Substitutions in a nanobody designed against a DNA-binding protein

Target, a DNA-binding protein (possibly a single domain of it): MEFIQSEKMKRSEYFNIMIYAKPGAGKTTTIKYLEGKTLMLDCDGTSKVLSGLPNITIATLDPRNPVQDMADFYGYAKAHAEEYDNVVIDNLSHYQKLWLMFNGRNTKSGQPELQHYGIFDTHLIDLISVFNNLPNTNIVYTAWENTRQIQMESGQLYNQFLPDIREKVVNHVMGIVPIVARLIRNPETGQRGFLLTENNGNFAKNQLDNREFALQEDLFQIGDVDVKA

Starting nanobody, numbered sequentially along the chain: EVQLVESGGGLVQPGGSLRLSCAASDYTVSNGAMGWYRQAPGKGREFVAAIVSGDDTYYADSVKGRFTISRDNSKNTVYLQMNSLRAEDTAVYYCAALGSVSPPGFYWGQGTQVTVSS

Predicted structure:
Amino acid sequence: MEFIQSEKMKRSEYFNIMIYAKPGAGKTTTIKYLEGKTLMLDCDGTSKVLSGLPNITIATLDPRNPVQDMADFYGYAKAHAEEYDNVVIDNLSHYQKLWLMFNGRNTKSGQPELQHYGIFDTHLIDLISVFNNLPNTNIVYTAWENTRQIQMESGQLYNQFLPDIREKVVNHVMGIVPIVARLIRNPETGQRGFLLTENNGNFAKNQLDNREFALQEDLFQIGDVDVKA
Amino acid sequence: EVQLVESGGGLVQPGGSLRLSCAASDYTVSNGAMGWYRQAPGKGREFVAAIVSGDDTYYADSVKGRFTISRDNSKNTVYLQMNSLRAEDTAVYYCAALGSVSPPGFYWGQGTQVTVSS
Repeated sequence: MEFIQSEKMKRSEYFNIMIYAKPGAGKTTTIKYLEGKTLMLDCDGTSKVLSGLPNITIATLDPRNPVQDMADFYGYAKAHAEEYDNVVIDNLSHYQKLWLMFNGRNTKSGQPELQHYGIFDTHLIDLISVFNNLPNTNIVYTAWENTRQIQMESGQLYNQFLPDIREKVVNHVMGIVPIVARLIRNPETGQRGFLLTENNGNFAKNQLDNREFALQEDLFQIGDVDVKA
Repeated sequence: EVQLVESGGGLVQPGGSLRLSCAASDYTVSNGAMGWYRQAPGKGREFVAAIVSGDDTYYADSVKGRFTISRDNSKNTVYLQMNSLRAEDTAVYYCAALGSVSPPGFYWGQGTQVTVSS
């Protein structure tokens, strides 16, 4: 246990962000706007949109061996943290599916059982915690968007949008990442941007600056935080 | 390195009880998922019980109501209380640390023999 006075604490120069979007909406394309050298794990095979870019190194997760490949990626990222300004996991929603299918493969049905879901929930929190603690590196997680209906105290129903992460742990996962951002498209201009403030229906938060919205190209330009490598 | 050491196995009569222990080092049992698996002669390893974050527990149908998994965080130890033992419970029981990212993979103890014999 270590004690530190809050007045002696320095604001981190590095950020941890989760972005989520509908499939095909451009979440992986957002990665091109990270400055510096980027190390990325491609879990769902969508990284070809980044082809030709000089500062991005991509590891492809083997869907038949997701447990070992994620662990190998973490080990590599930890050993090379000073060589990369950014580490990206694209995307946690597909990793969740692959992990559950892999660890459920030897059941009678070939499907995950209740214990696999419980184990994954613990695993996911551990995974995010160890990546969040990588030194001197920005961390970006991506996820697919999920929709659920919420009943208000008035009895009215509305749609809530959140990362497609197991419901039992999604609030915890979003709680340990300082920025959670939802990709949207402006219907008048066609431009893509990110909601950074929770409102009716959108899980979003921004603990690093005062922006409530950012254009896709500006997301990683954190206000009072120096995000340069 | 994660090390898991099982103890408490032995010979017991049908209807009897045993308590297995699994002491962990270089791994905090309260922060992870822990489990027990077993392997009978000539069979594959099968799931018995798991305890996860928040102390939720899961059991194979064949042991529900008879076995209880628990942990003592102060001793960094996981237990399997086995009651109403039957001959089909005879197996080597393995403690497991499940789903770790670093170091990778599942971690298994060396196993402890449980023999239920009339």

Every structure and outcome here was a computed prediction, and none was measured at the bench.

1. Predicted binding strength for the G32S+V101L variant was far higher than for the starting nanobody. In the binder's CDR3 loop, Val101 had rested against target Tyr74 and Leu127. Leu101 kept Tyr74 and exchanged Leu127 for Met70, Ala71 and His123, so the longer side chain plausibly covered this largely nonpolar helical surface better. In CDR1, residue 32 only grazed target Thr122 as either glycine or serine. The contacts pointed to position 101, although the substitutions were not tested separately. Both were carried forward as the parent sequence.

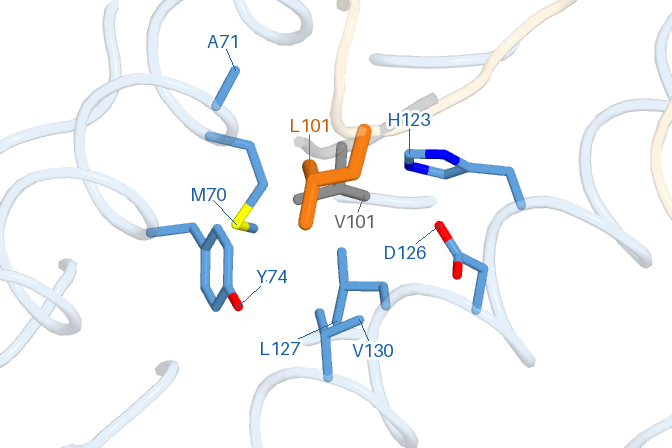
V101L is shown with the old side chain in gray, the new one in orange, and target residues including Met70, Ala71, Tyr74 and His123 in blue. These views use one predicted model apiece and draw its polar contacts as dashes; the text goes by what most predictions agree on, which may be fewer bonds.

2. Upon N31S+L98F, the complex was predicted to form less readily than with the parent sequence. Binder residue 31 still only brushed target Thr122, and Phe98 lay against target Ile119 as Leu98 had. Elsewhere, binder Ser100 gained hydrogen bonds to target His123 and Asp126, and Leu101 reached target Phe131. However, binder Ala33 lost target Thr122, and the Gly99 backbone lost its hydrogen bond to target His123. The bulkier ring may have nudged the loop out of place. Neither substitution was kept.

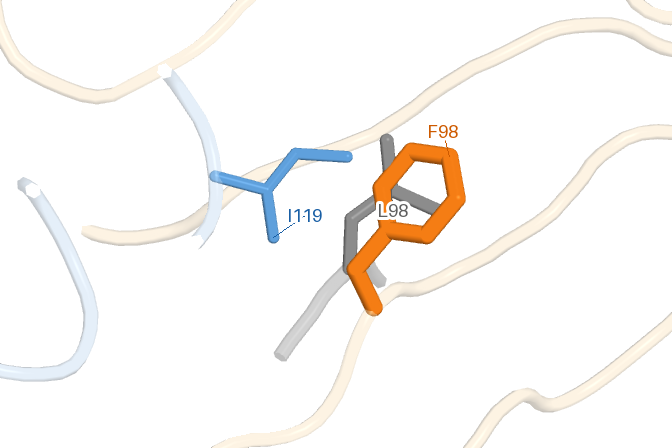
L98F is shown beside target Ile119.

3. S100P+L101V appeared strongly detrimental to predicted binding, and the parent sequence stood. The variant could not be placed reliably on the target, so its contacts were unknown. In the parent, Ser100 had scarcely met target His123, while Leu101 covered the patch around target Tyr74. Shortening that side chain and restricting the neighboring backbone with proline could each have contributed.

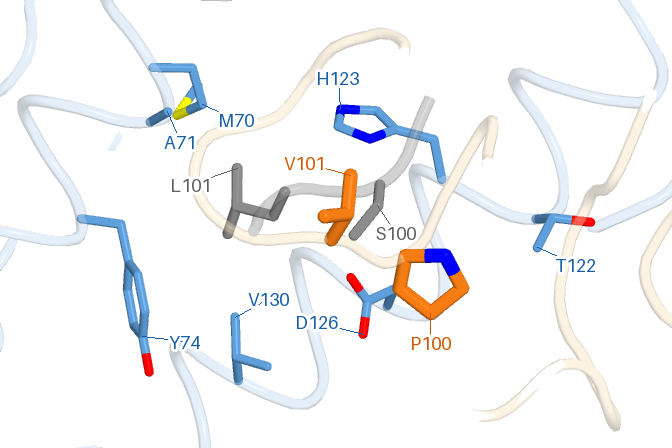
S100P+L101V is laid onto the parent's pose near target Met70, Ala71, Tyr74 and His123.

4. For Y58M+F106Y, computed binding strength was far lower than for the parent sequence, and the pair was dropped. No dependable binding geometry emerged. Tyr58 in CDR2 had lain across target Leu114, Gln115 and Gly118, and Phe106 in CDR3 against target Asn103. Methionine removed a flat aromatic face at one site and tyrosine added a hydroxyl at the other, but their effects could not be separated.

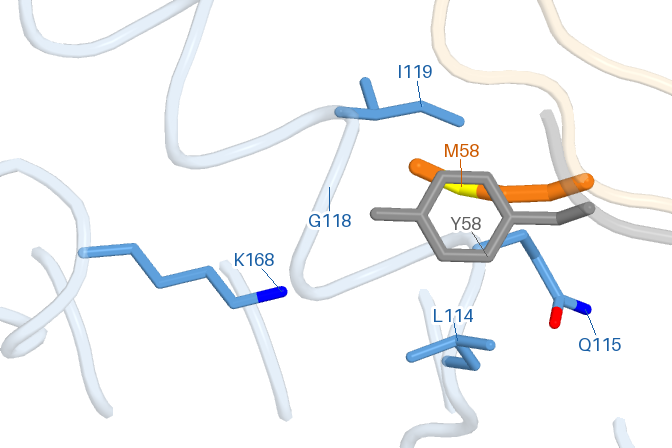
Y58M is shown with target residues including Leu114, Gln115 and Gly118.

5. With S53L+L101I, the modelled complex formed more readily than with the parent sequence. In CDR2, Leu53 preserved the backbone hydrogen bond and packing that serine had made with target Thr122, and extended to the nonpolar target Ile125. Ile101 kept target Tyr74 and His123, traded Met70 and Ala71 for Leu127 and Val130, and added a backbone hydrogen bond to target Asp126. Either substitution, or both, could have improved the fit along this helix. The variant became the parent sequence, now carrying G32S, S53L and V101I relative to the start.

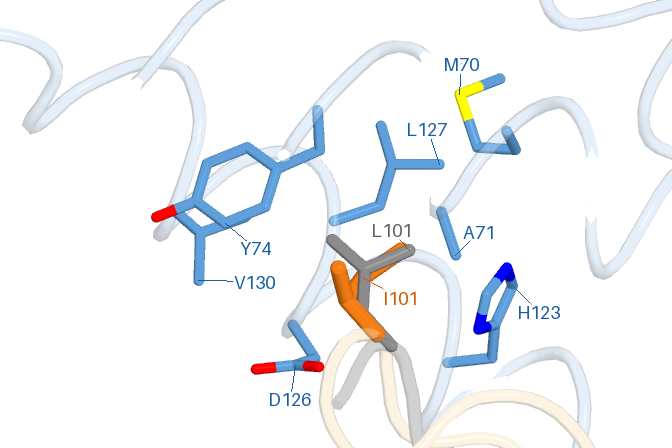
L101I is shown among target residues including Tyr74, His123, Asp126, Leu127 and Val130.

6. Y58H+G105Y appeared highly detrimental to binding in the prediction. His58 still met target Leu114 and Gln115 but no longer Gly118. Where Gly105 in CDR3 had only skimmed target Val67, Tyr105 pressed against Val67, Trp99 and Asn103 and hydrogen-bonded to the last of these. Binder Ile101 also picked up target Met70. The added contacts did not account for the result, though the smaller, more polar ring at 58 or the loss of glycine's flexibility might have outweighed them. The parent sequence was retained.

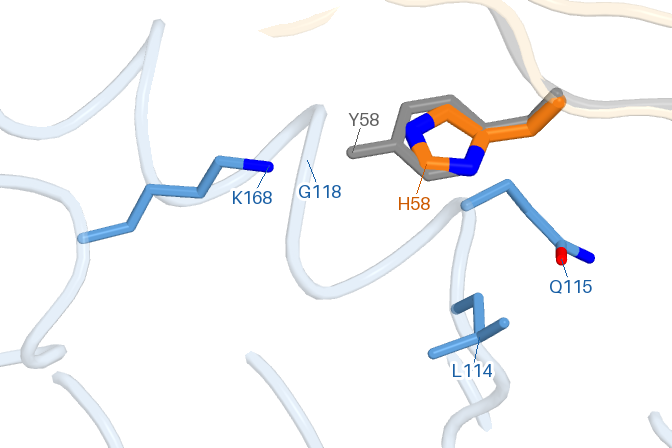
Y58H is shown with target Leu114, Gln115, Gly118 and Lys168.

7. Expected binding strength for S100P+I101V was lower than for the parent sequence, so the pair was set aside. Pro100, like serine, made only glancing contact with target His123 and Asp126. Val101 held on to target Tyr74, Leu127 and Val130 and to the backbone hydrogen bond with Asp126, but lost its packing against His123. Being one carbon smaller than isoleucine, valine probably filled the site less completely, although proline may have had its own cost.

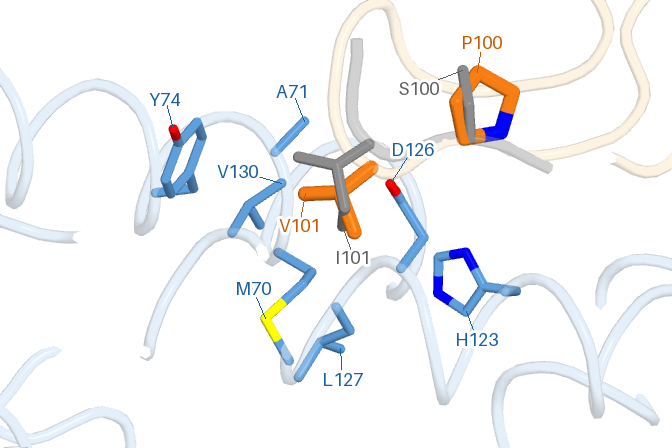
S100P+I101V is shown near target Tyr74, His123, Asp126, Leu127 and Val130.

8. Upon S100D+I101W, the complex was predicted to form far less readily. Asp100 brought a negative charge close to target Asp126, where the neutral serine had sat with little contact, and the two carboxylates likely repelled each other. Trp101 spread over target Met70, Ala71, Tyr74, His123, Asp126, Leu127 and Val130, with a hydrogen bond to Asp126. That wide coverage did not rescue the pair, and whether tryptophan itself helped or crowded the site remained open. The parent sequence was unchanged.

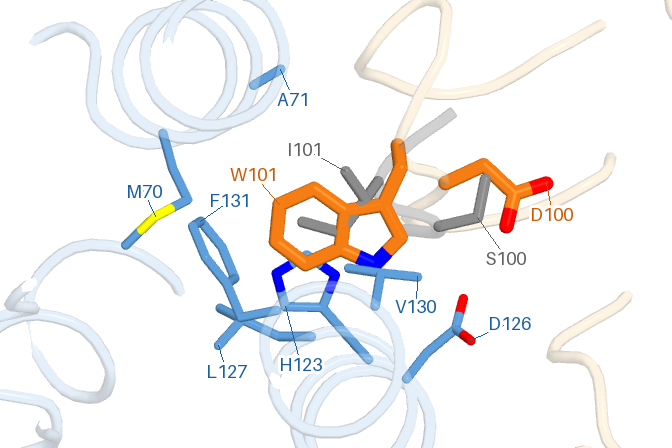
S100D+I101W is shown with target residues including Met70, His123, Asp126 and Val130.

9. L98V+I101Y appeared very detrimental to modelled binding and was not kept. Val98 still touched target Ile119. Tyr101, however, retained only target Val130, giving up Tyr74, His123, Leu127 and the backbone hydrogen bond to Asp126. The bond from binder Gly99 to target His123 also disappeared. The rigid phenol ring may have been unable to settle where isoleucine had, and the shorter residue at 98 may have supported the loop less well.

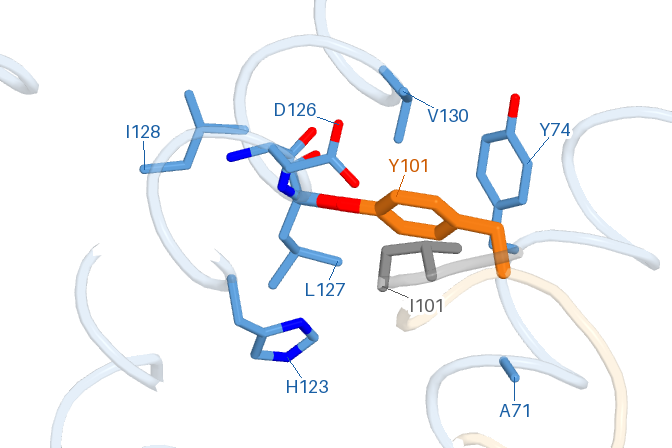
I101Y is shown near target Tyr74, His123, Asp126, Leu127 and Val130.

10. Binding strength for the L98M+G99L variant was computed to be far lower than for the parent sequence, which stayed in place. Met98 maintained contact with target Ile119. Leu99 lost the backbone hydrogen bond that glycine had made to target His123 and found no lasting contact in return, while binder Phe106 came away from target Asn103. One reading was that having no side chain at 99 let the CDR3 backbone approach the helix closely.

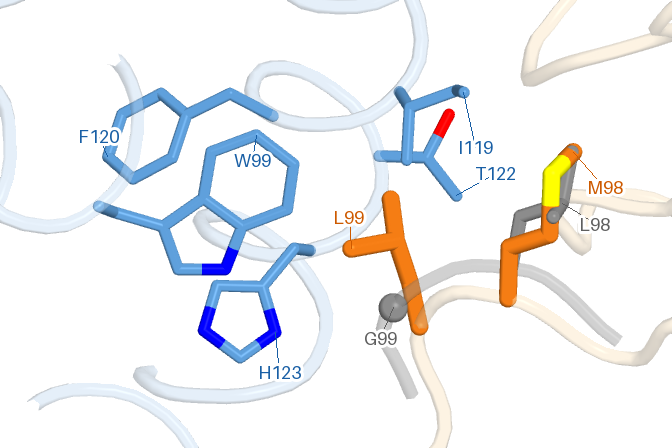
L98M+G99L is shown with target residues including Ile119, Thr122 and His123.

11. After D56Y+F106E, the predicted complex formed far less readily than with the parent sequence. Asp56 in CDR2 had made a salt bridge with Lys168 in a target loop, and Phe106 had rested on target Asn103 and Ile119. Neither replacement engaged the target consistently. Tyrosine lacked the charge to pair with lysine, and glutamate was a poor chemical match for isoleucine, so both losses may have mattered. The pair was discarded.

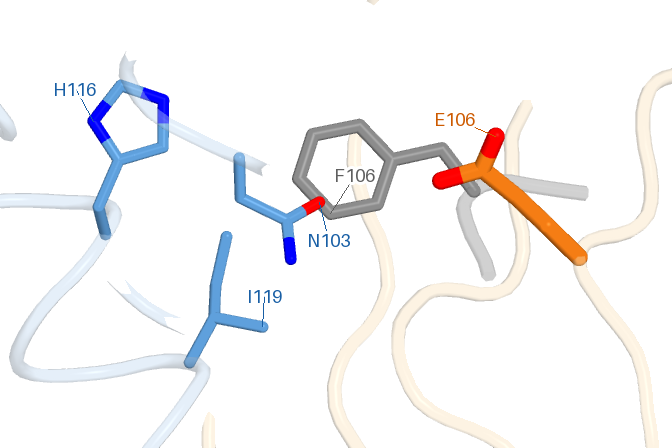
F106E is shown with target Asn103, His116 and Ile119.

12. D56G+I101G appeared severely detrimental to computed binding. The salt bridge to target Lys168 vanished, and Gly101 made only faint contact with target Asp126 and Val130. The nanobody shifted on the target: binder Ala50 met target Ile119, Ser100 met target Asp126, and Ser102 hydrogen-bonded to target Lys78, while binder Pro104 left target Ala71. These new contacts apparently could not replace a charge pair and a hydrophobic anchor. The parent sequence was kept.

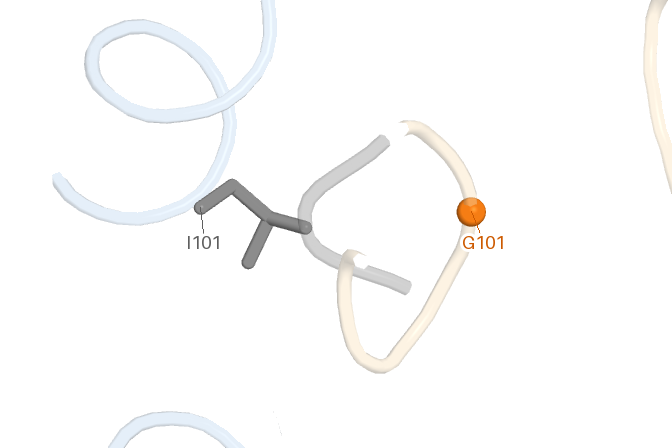
I101G is shown with the parent laid onto the new pose and no target residue near enough to draw.

13. Predicted binding strength for L53F+L98Q was lower than for the parent sequence. Phe53 retained the backbone hydrogen bond to target Thr122 and the packing with Thr122 and Ile125, and also reached target His172. Gln98 stayed on target Ile119, but binder Phe106 lost target Asn103. A polar amide against isoleucine was a plausible cost, though the larger ring at 53 could not be excluded. Neither substitution went forward.

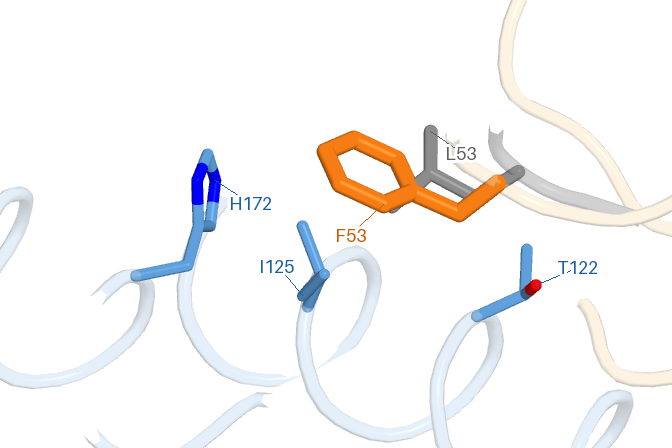
L53F is shown with target Thr122, Ile125 and His172.

14. Upon S32N+L53S, the complex was expected to form less readily, and the parent sequence stood. Asn32 remained at the fringe of target Thr122, as serine had been. Returning binder position 53 to serine preserved the hydrogen bond and packing with Thr122 but gave up target Ile125. This was consistent with a useful nonpolar contact gained in step 5, although position 53 again did not change alone.

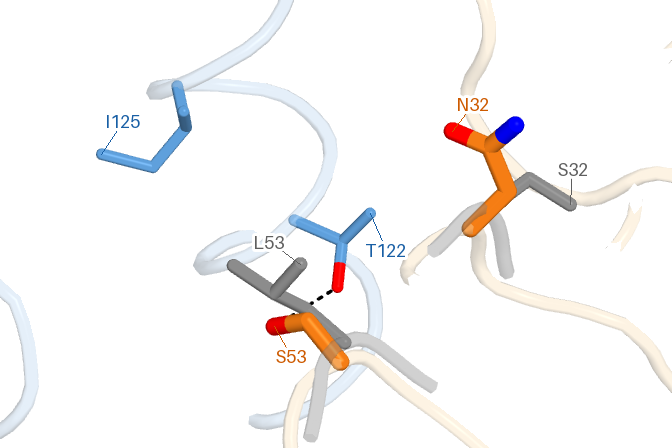
S32N+L53S is shown with target Thr122 and Ile125.

15. L53R+D56E appeared largely inconsequential for predicted binding. Arg53 made the same backbone hydrogen bond to target Thr122 and lay against Thr122 and Ile125, presumably using the aliphatic part of its side chain. Glu56 preserved the salt bridge with target Lys168. Both sites thus kept their interactions, which probably explained the level outcome. With no clear gain, the parent sequence was retained.

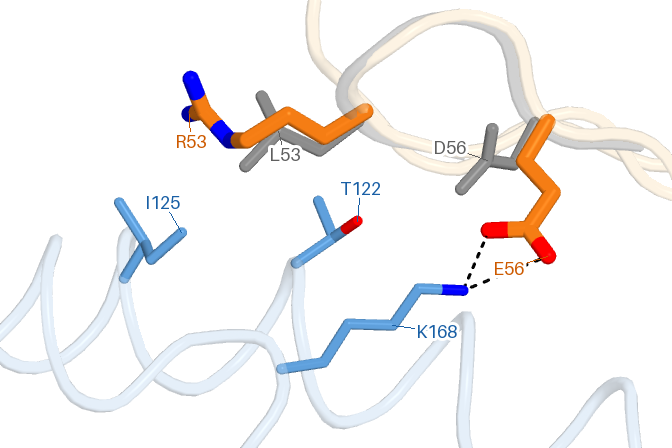
L53R+D56E is shown with target Thr122, Ile125 and Lys168.

16. For V29I+F106L, modelled binding strength was far lower than for the parent sequence. Residue 29 in CDR1 had no persistent target contact before or after. Leu106 lost the contacts that phenylalanine had made with target Asn103 and Ile119, while binder Ser102 gained one with target Tyr74. This suggested that position 106 needed the ring's reach as well as its hydrophobicity, though an indirect effect of Ile29 was possible. The pair was not kept.

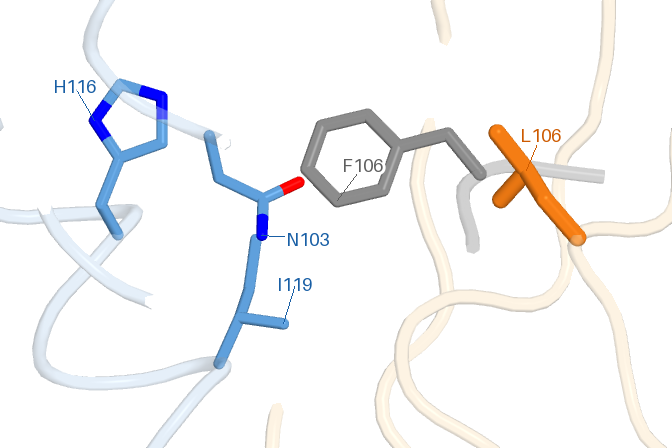
F106L is shown with target Asn103, His116 and Ile119.

The best design overall came from step 5 and carried G32S+S53L+V101I. It was predicted to bind far better than the starting nanobody, with a confidently modelled interface.

Final sequence: EVQLVESGGGLVQPGGSLRLSCAASDYTVSNSAMGWYRQAPGKGREFVAAIVLGDDTYYADSVKGRFTISRDNSKNTVYLQMNSLRAEDTAVYYCAALGSISPPGFYWGQGTQVTVSS

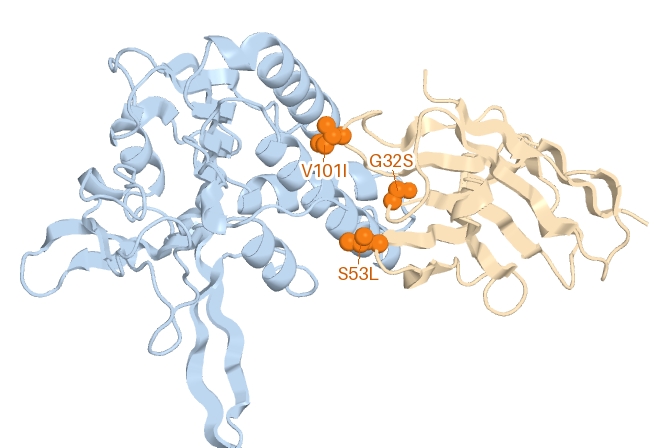
The whole final complex is shown with the target in pale blue, the binder in pale orange, and the side chains that differ from the start as orange spheres.

Taken together, the predictions favored a binder that laid nonpolar side chains along the target's helical surface from Leu114 to Val130 and across to Tyr74. Because substitutions came in pairs, the preferences at single positions were inferences. Binder position 101 did best with a medium-sized aliphatic residue, with isoleucine in the best design. Position 53 favored a side chain able to reach target Ile125, such as leucine, and position 56 an acid to pair with target Lys168. Arginine at 53 together with glutamate at 56 served about equally well.

The predictions also favored keeping the binder's aromatic Tyr58 and Phe106, Leu98 against target Ile119, and Gly99 with its backbone hydrogen bond to target His123. Binder Ala33, Phe47, Val52 and Pro104 completed the interface but were never varied. Disfavored variants included those with glycine, valine or a large aromatic residue at 101, proline at 100, an acid at 100 beside target Asp126, or an uncharged residue at 56. Extra contacts from bulky side chains were not in themselves a sign of better predicted binding.